Side-chain replacements in a minibinder against YceD

The binder covers a mixed surface on bacterial YceD, the large ribosomal RNA subunit accumulation protein, where helices bearing leucine, proline and phenylalanine lie beside loops rich in charged and polar residues. The binder itself has 66 residues and three helices.

Target sequence: MGKSLNRDYIIPIKGLSIGRHQYGFSIDNSFFEGFENSEILKASLNVEVELVRETTWIKLESKIKGEVMVECDRCLDEFMLPVDTTAGLIVKFVRNEDEDDDDAIITLDPTETELDLKQFFYDYICLSLPLQKIHKEGECNPEMIAKLKSVAGEKVVKENGSPFDKLKNLLN

Starting binder sequence: SPRRRRLKREIDRKLREALDQYEERGGNPFVIRALRKIIRNHEAAKSPALDYFWGRRFYAILEYYQ

This is the structural model for those sequences.
Amino acid sequence: MGKSLNRDYIIPIKGLSIGRHQYGFSIDNSFFEGFENSEILKASLNVEVELVRETTWIKLESKIKGEVMVECDRCLDEFMLPVDTTAGLIVKFVRNEDEDDDDAIITLDPTETELDLKQFFYDYICLSLPLQKIHKEGECNPEMIAKLKSVAGEKVVKENGSPFDKLKNLLN
Amino acid sequence: SPRRRRLKREIDRKLREALDQYEERGGNPFVIRALRKIIRNHEAAKSPALDYFWGRRFYAILEYYQ
Repeated sequence: MGKSLNRDYIIPIKGLSIGRHQYGFSIDNSFFEGFENSEILKASLNVEVELVRETTWIKLESKIKGEVMVECDRCLDEFMLPVDTTAGLIVKFVRNEDEDDDDAIITLDPTETELDLKQFFYDYICLSLPLQKIHKEGECNPEMIAKLKSVAGEKVVKENGSPFDKLKNLLN
Repeated sequence: SPRRRRLKREIDRKLREALDQYEERGGNPFVIRALRKIIRNHEAAKSPALDYFWGRRFYAILEYYQ
């Protein structure tokens, strides 16, 4: 039989024994309807989570597999992208706010009884997709490409990195 | 953290400035709509990796059409 499917994406952690625990989740279209600005239009994903409970922390490894439907950046037609990724998360039980800047580490108040993974799943599904969401060569609608390019107007001469590349150094 | 929030605001400002400039030059309305959605995702992001991702995605699209 299949694994337990949890549609609220919450793991109860109060009284969770030291050691390994496994959870299953199903992500479909309704998951993304809760995210107002999602670029993902439709989805069929399974998530397998291995949770390791220790005295002062929890470690999660989430394997996310399936397909999502997105809009092509070039032609605007919808197409399917595969998702096959692993996302890690460390949860520490501390009250110090200085430790919340790490993407893969979050802090929870020791009195919290639940771990809500909905935003974490959304975030890492988005990160797993290509930076540019475009069809394979030759699969775009050429009429739509021509239409989009004819409205664009001016083109910028390509030189050096983008302005965001200059900001990247500030993140480090 | 105050440093992350300040940096996030700086990225947001730069994205909005770039979009405003693109609109002023007669930018493609379909691209403008896509870029606005990306800015909204950047605003909603809860982690620095997503700030970086949404910013990179913004400029990847803009530079193709600019």

All structures and binding effects here come from computation, not experiment. Each round alters the parent sequence, meaning the best design so far, and every replacement is in the binder.

Round 1. Q: Lys14, in helix 1, has no lasting contact with the target. What does p.Lys14Leu do? A: Computed binding goes up, and Leu14 enters the parent sequence. It lies against target Pro163, Lys166 and Leu167, while its helix neighbours gain contacts with target Leu167 and Leu170. A nonpolar side chain probably helps helix 1 settle onto this greasy patch.

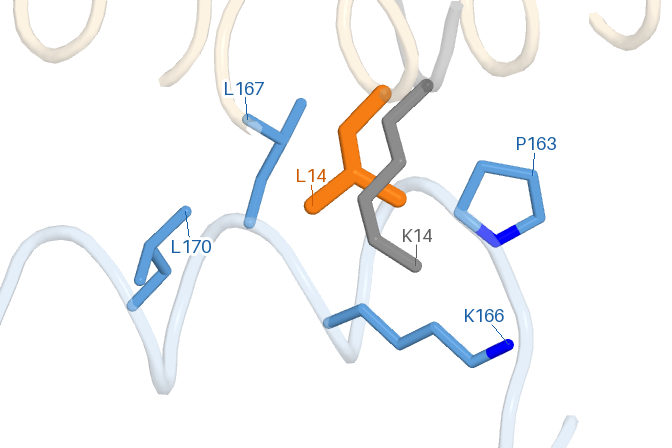
The p.Lys14Leu site, with the old side chain gray, the new one orange, and target Pro163, Lys166, Leu167 and Leu170 blue. Dashes in these pictures mark polar contacts in a single prediction; the text follows the consensus of the predictions, so the two can differ.

Round 2. Q: Leu14 occupies that patch, loop residue Gly26 grazes target Val151, and Phe53 in helix 3 rests on target Leu127 and Leu131. What follows from p.Leu14Glu + p.Gly26Asn + p.Phe53Tyr? A: Computed binding is about level, so the parent stays. The binder shifts, Glu14 gives up most of the patch, and Asn26 holds nothing. Tyr53 adds hydrogen bonds to target Lys133 and the Pro130 backbone. Gains and losses may cancel.

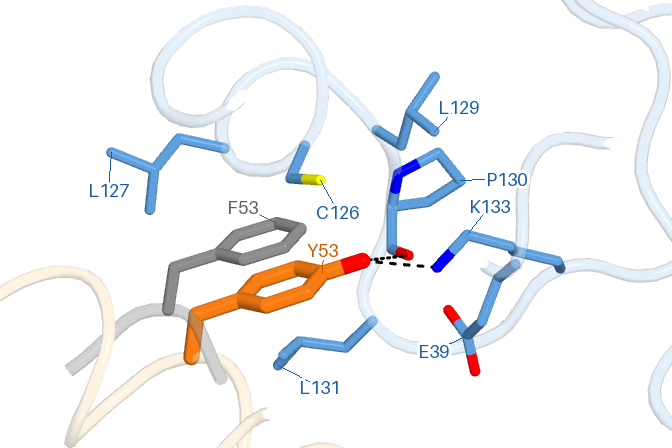
The p.Phe53Tyr site with target Leu127, Pro130, Leu131 and Lys133.

Round 3. Q: Lys37, in helix 2, leans on target Asn37. Does reversing its charge with p.Lys37Glu matter? A: Predicted binding hardly moves, and the parent stands. Glu37 only brushes the asparagine. The lysine has no salt bridge to lose, which may explain the tolerance.

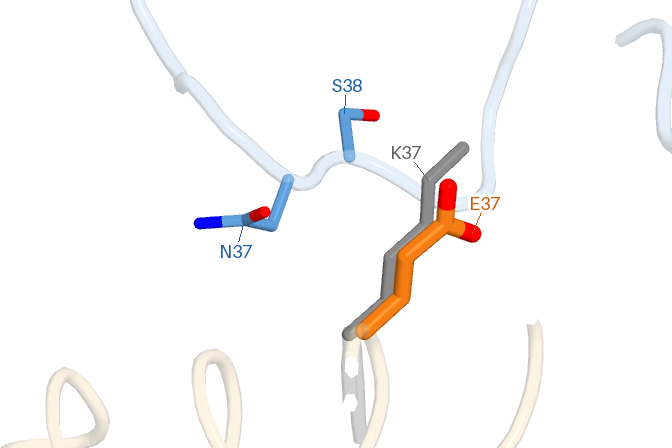
Binder p.Lys37Glu beside target Asn37 and Ser38.

Round 4. Q: Leu14 covers its patch, Gln21 in helix 1 skims target Pro163, and Trp54 in helix 3 lies against target Glu39 and Cys126. How does p.Leu14Met + p.Gln21His + p.Trp54Lys fare? A: It is predicted to bind much more weakly and is dropped. Met14 and His21 both find packing partners, but Lys54 finds none. Losing the broad tryptophan ring is a plausible cause, though it is not tested alone.

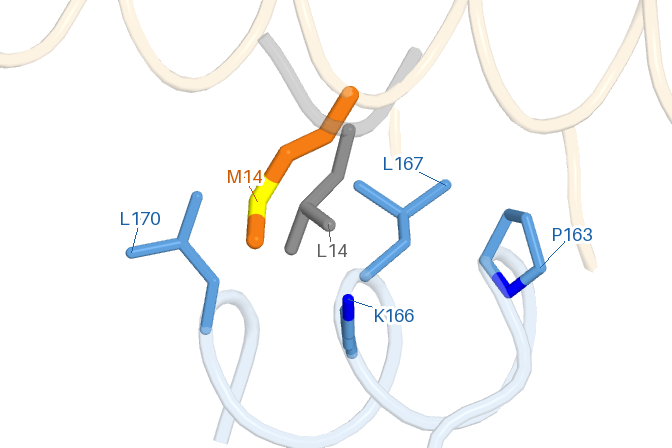
The p.Leu14Met site with target Pro163, Lys166, Leu167 and Leu170.

Round 5. Q: Glu17 in helix 1 touches target Pro163, loop residue Asn28 hydrogen-bonds to the target's Leu148 backbone, and Tyr52 in helix 3 grazes target Leu170 and Leu171. What about p.Glu17Gln + p.Asn28Val + p.Tyr52Ala? A: Computed binding goes down sharply, and the parent stays. No reliable bound arrangement emerges, so contacts cannot explain the loss. Valine cannot form asparagine's side-chain hydrogen bond, which might contribute.

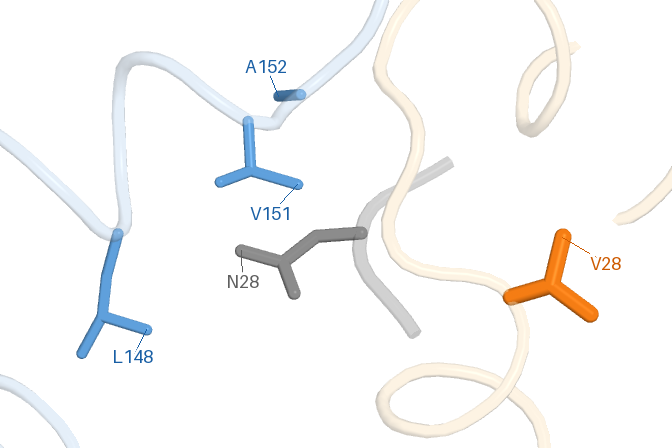
The p.Asn28Val site, overlaid on the parent's pose, with target Leu148, Val151 and Ala152.

Round 6. Q: Ser1, at the binder's tip, just reaches target Asp101. What does p.Ser1Asn change? A: Computed binding is essentially unchanged, and serine stays. Asn1 makes the same glancing contact, probably too peripheral to matter.

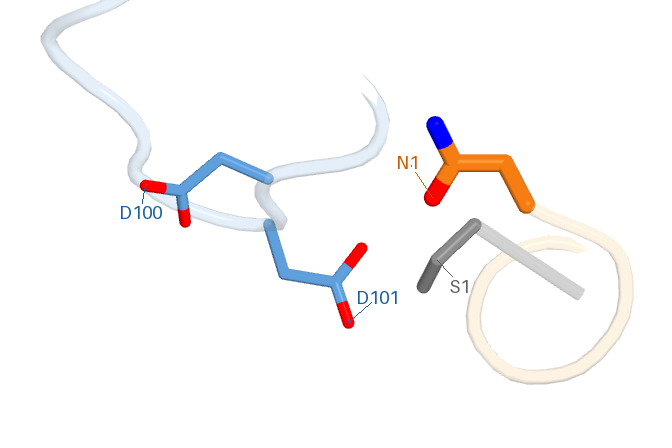
The p.Ser1Asn site near target Asp100 and Asp101.

Round 7. Q: Along helix 1, Arg4 skims target Asp101, Glu10 meets target Leu170, and Glu17 meets target Pro163. What comes of p.Arg4Lys + p.Glu10Asp + p.Glu17Leu? A: The variant is predicted to bind about as well as the parent, which is retained. Lys4 hydrogen-bonds to the target's Asp100 backbone, the shorter Asp10 nearly loses its contact, and Leu17 still touches the proline. These look like small trades at the rim.

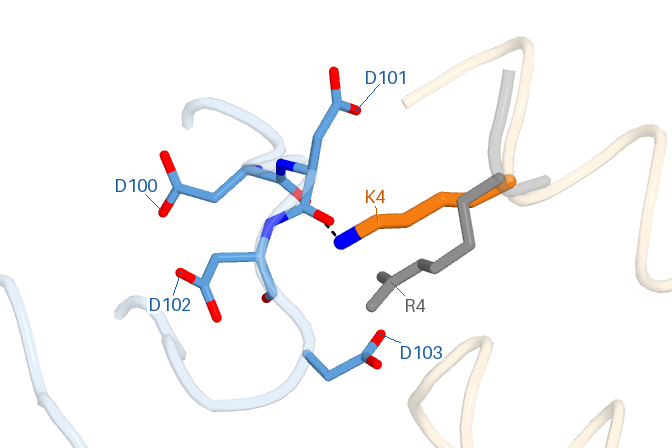
The p.Arg4Lys site with target Asp100 through Asp103.

Round 8. Q: Glu10 rests on target Leu170, while Tyr52 lightly touches that leucine and target Leu171. What is the effect of p.Glu10His + p.Tyr52Gln? A: The design is predicted to bind more tightly, and both replacements join the parent sequence. His10 makes little contact, but Gln52 hydrogen-bonds to the target's Leu171 backbone, and binder Tyr59 now reaches target Leu167. A flexible amide may suit this backbone better than a bulky ring, although the two replacements are not separated.

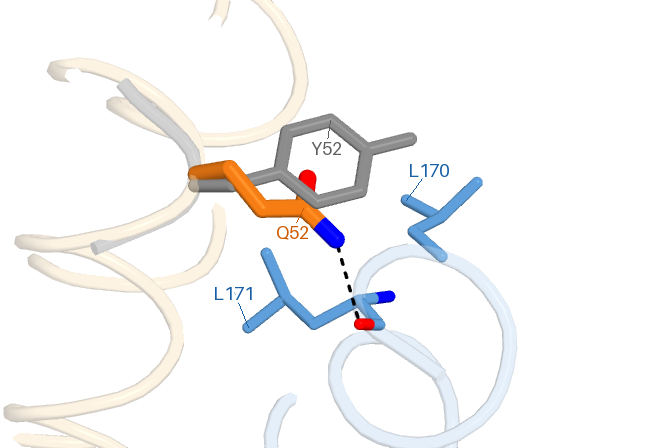
The p.Tyr52Gln site with target Leu170 and Leu171.

Round 9. Q: Phe53 sits on target Leu127 and Leu131. What does p.Phe53Tyr do alone? A: Computed binding holds steady, and the parent is kept. The ring retains both leucines and adds hydrogen bonds to target Lys133 and the backbones of target Cys126 and Pro130. Those bonds may only repay the cost of taking a hydroxyl out of water.

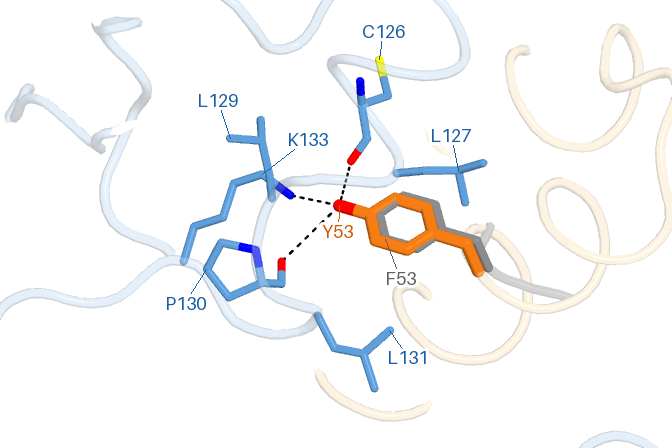
The p.Phe53Tyr site with target Cys126, Leu127, Pro130, Leu131 and Lys133.

Round 10. Q: Gly26 and Pro29, around the start of helix 2, graze target Ala152 and Val151. Arg57 in helix 3 forms salt bridges with target Glu39 and Asp73 and bonds to the target's Leu131 backbone. Where does p.Gly26Val + p.Pro29Phe + p.Arg57His lead? A: Computed binding goes far down, and the set is discarded. The binder cannot be placed with confidence. Histidine, shorter and mostly neutral, probably cannot bridge both acids, though replacing glycine and proline could also disturb the turn.

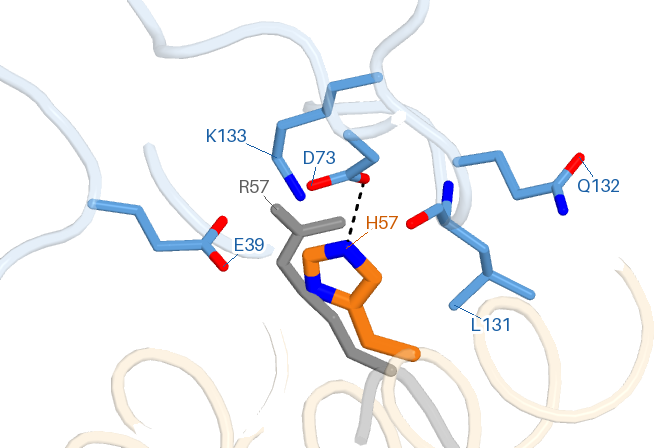
The p.Arg57His site with target Glu39, Asp73, Leu131 and Lys133.

Round 11. Q: Ser1 touches target Asp100, Arg40 in helix 2 touches target Asn37, and Phe58 in helix 3 touches target Leu167. How does p.Ser1Met + p.Arg40His + p.Phe58Ile compare? A: It is predicted to bind far more weakly, so the parent remains. Met1 is free, His40 meets target Glu36 and Asn37, and Ile58 moves to target Phe164. The binder shifts and its Leu14 loses part of its patch, perhaps because the smaller residue at 58 alters helix packing.

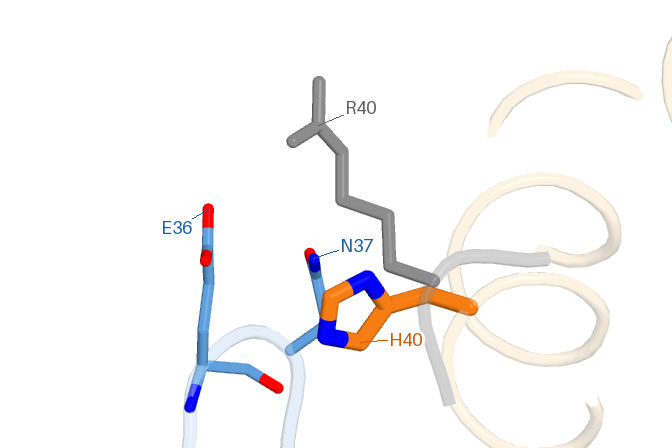
The p.Arg40His site with target Glu36 and Asn37.

Round 12. Q: Pro48 begins helix 3 against target Asp103. What happens with p.Pro48Ala? A: Computed binding goes down, and proline stays. The Ala48 backbone hydrogen-bonds to that aspartate, but binder Ser47 loses its own bond to it. Proline's rigidity may keep the start of the helix well positioned.

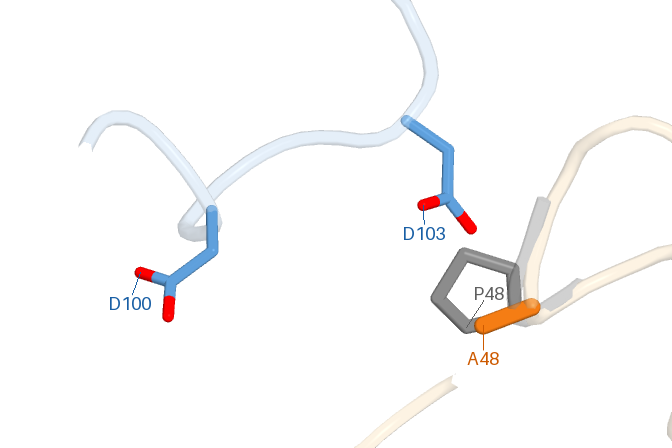
The p.Pro48Ala site with target Asp100 and Asp103.

Round 13. Q: Loop residue Gly27 skims target Ala152, and Trp54 lies on target Glu39 and Cys126. What does p.Gly27Val + p.Trp54Met bring? A: This pair is predicted to bind much more weakly and is set aside. Val27 and Met54 make only faint contacts, and binder Asn28 loses its bond to target Leu148. Either a distorted loop or the missing ring could be responsible.

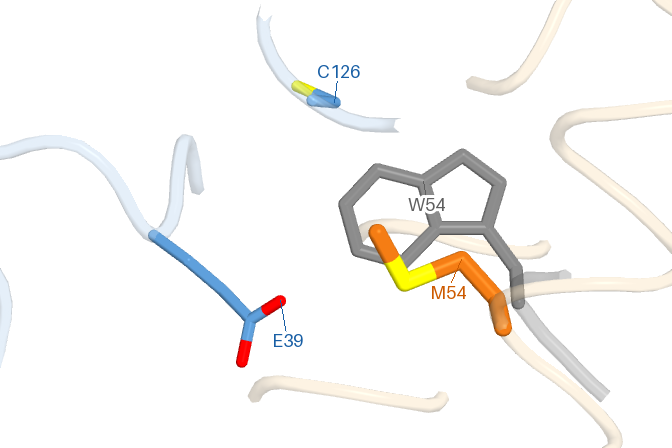
The p.Trp54Met site with target Glu39 and Cys126.

Round 14. Q: Ser1 meets target Asp100, Leu14 fills its patch, and Tyr64 in helix 3 lies along target Arg74 and Lys149. What of p.Ser1Gln + p.Leu14Arg + p.Tyr64Glu? A: Computed binding goes down, leaving the parent in place. Gln1 makes little contact, Glu64 forms a salt bridge with target Arg74, and Arg14 has no stable partner. Other helix 1 contacts vanish too, suggesting that the new charge pair does not offset the lost packing.

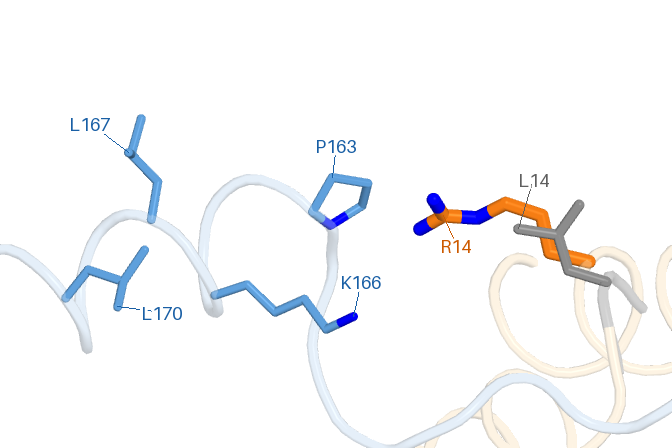
The p.Leu14Arg site with target Pro163, Lys166, Leu167 and Leu170.

Round 15. Q: Gln21 touches target Pro163, Arg40 touches target Asn37, and Tyr59 in helix 3 spans target Phe164, Leu167 and Lys168. How does p.Gln21Phe + p.Arg40Phe + p.Tyr59Gly turn out? A: Predicted binding falls steeply, and nothing is kept. Both phenylalanines retain the old partners, whereas Gly59 touches none. Glycine removes packing and tends to loosen helices, making it the likeliest cause.

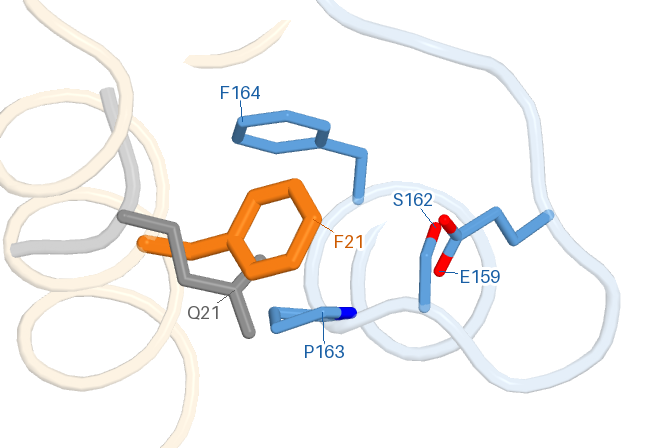
The p.Gln21Phe site with target Glu159, Ser162, Pro163 and Phe164.

Round 16. Q: With Tyr59 again on target Phe164, Leu167 and Lys168, what does p.Tyr59Met do? A: Computed binding is about the same, and tyrosine stays. Met59 reaches the same residues, so nonpolar bulk seems sufficient here, with or without a ring.

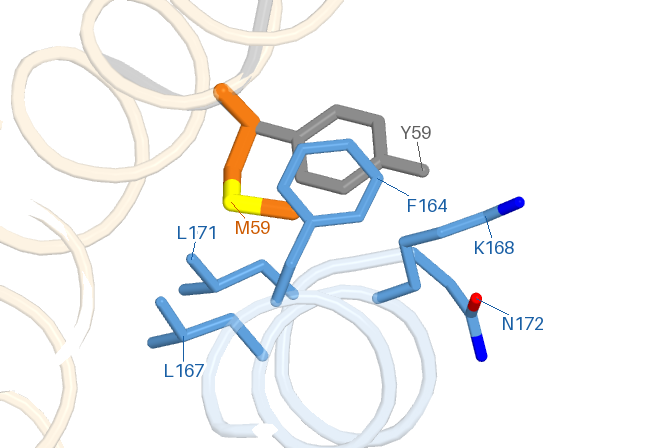
The p.Tyr59Met site with target Phe164, Leu167 and Lys168.

Round 17. Q: Tyr65, ending helix 3, hydrogen-bonds to the backbones of target Asp73 and Arg74, and the terminal Gln66 touches target Val156 and Phe164. What results from p.Tyr65Val + p.Gln66Ile? A: Predicted binding shows no clear change, so the parent carries on. Val65 loses the bonds, Ile66 keeps the phenylalanine contact, and the binder shifts. New contacts from binder Ala18 and Tyr22 to target Phe164 may compensate.

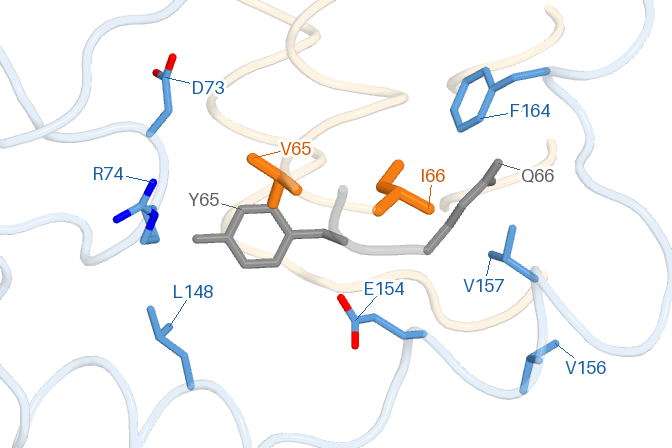
The p.Tyr65Val + p.Gln66Ile sites with target Asp73, Arg74, Val156 and Phe164.

Round 18. Q: Leu15 in helix 1 touches target Leu167, Ala34 in helix 2 has no regular partner, and Phe53 rests on target Leu127 and Leu131. What does p.Leu15Met + p.Ala34Leu + p.Phe53Tyr do? A: Computed binding goes up, and all three enter the parent sequence. Met15 keeps the old contact, Leu34 reaches target Asp73, and Tyr53 bonds to target Lys133 and the Pro130 backbone. Since Tyr53 alone is neutral in round 9, the added packing at 34 is an attractive explanation, but Met15 or the combination could matter.

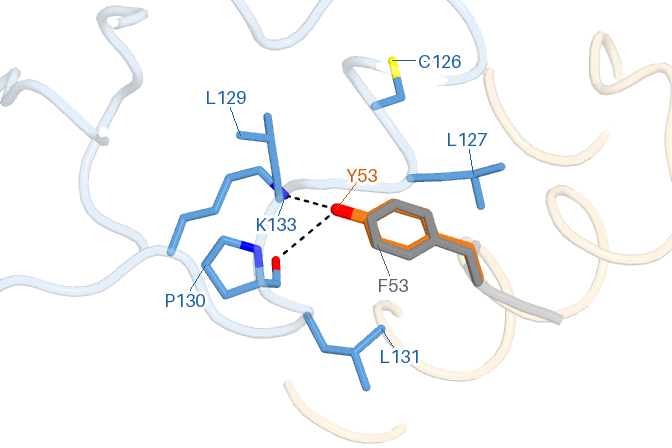
The p.Phe53Tyr site among target Leu127, Pro130, Leu131 and Lys133.

Round 19. Q: Ala49, early in helix 3, touches target Asp103 and Leu127 and bonds to the aspartate through its backbone. What does p.Ala49Lys do? A: Computed binding stays level, and alanine is retained. Lys49 makes the same contacts without a salt bridge, so the longer, charged side chain appears to add little.

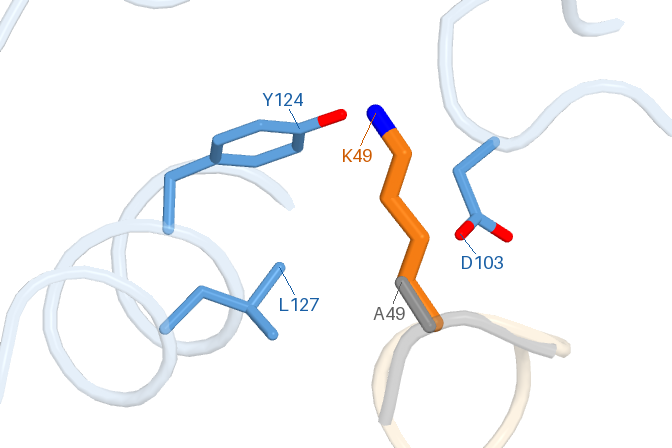
The p.Ala49Lys site with target Asp103, Tyr124 and Leu127.

The best design comes from round 18. It carries p.Glu10His + p.Lys14Leu + p.Leu15Met + p.Ala34Leu + p.Tyr52Gln + p.Phe53Tyr and is predicted to bind far more tightly than the start, with a confidently modelled interface.

Final binder sequence: SPRRRRLKRHIDRLMREALDQYEERGGNPFVIRLLRKIIRNHEAAKSPALDQYWGRRFYAILEYYQ

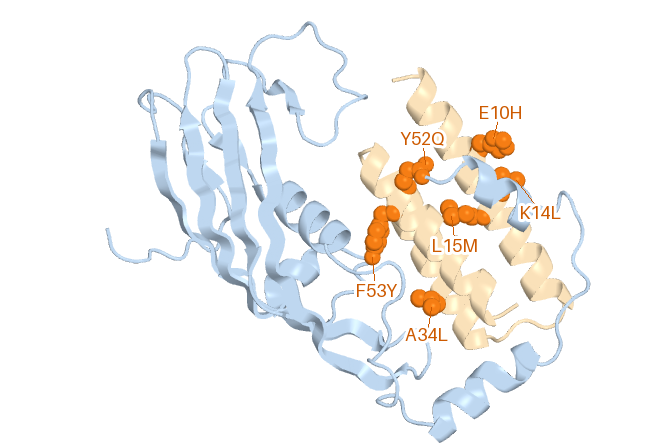
The whole final complex, with the target pale blue, the binder pale orange, and side chains that differ from the start as orange spheres.

What, then, does YceD want from a binder? The predictions favor nonpolar cover for the target helix from Pro163 to Leu170. Binder Leu14 is the one gain shown in isolation, and position 59 accepts either tyrosine or methionine. They also favor proline over alanine at 48. On evidence from combined replacements, they favor tryptophan at 54, arginine at 57 between target Glu39 and Asp73, glutamine at 52 to bond with the target backbone, and leucine at 34. Either phenylalanine or tyrosine serves at 53.

Binder positions 1, 37 and 49 tolerate the single replacements tried, and extra hydrogen bonds or salt bridges do not guarantee tighter predicted binding. The predictions argue against stripping the large side chains at 54, 57, 58 and 59, or putting valine at loop positions 27 and 28, though each of these is tested only alongside other replacements. Charge at 14 is also best avoided: it consistently costs the modelled packing there, even though one such combination breaks even.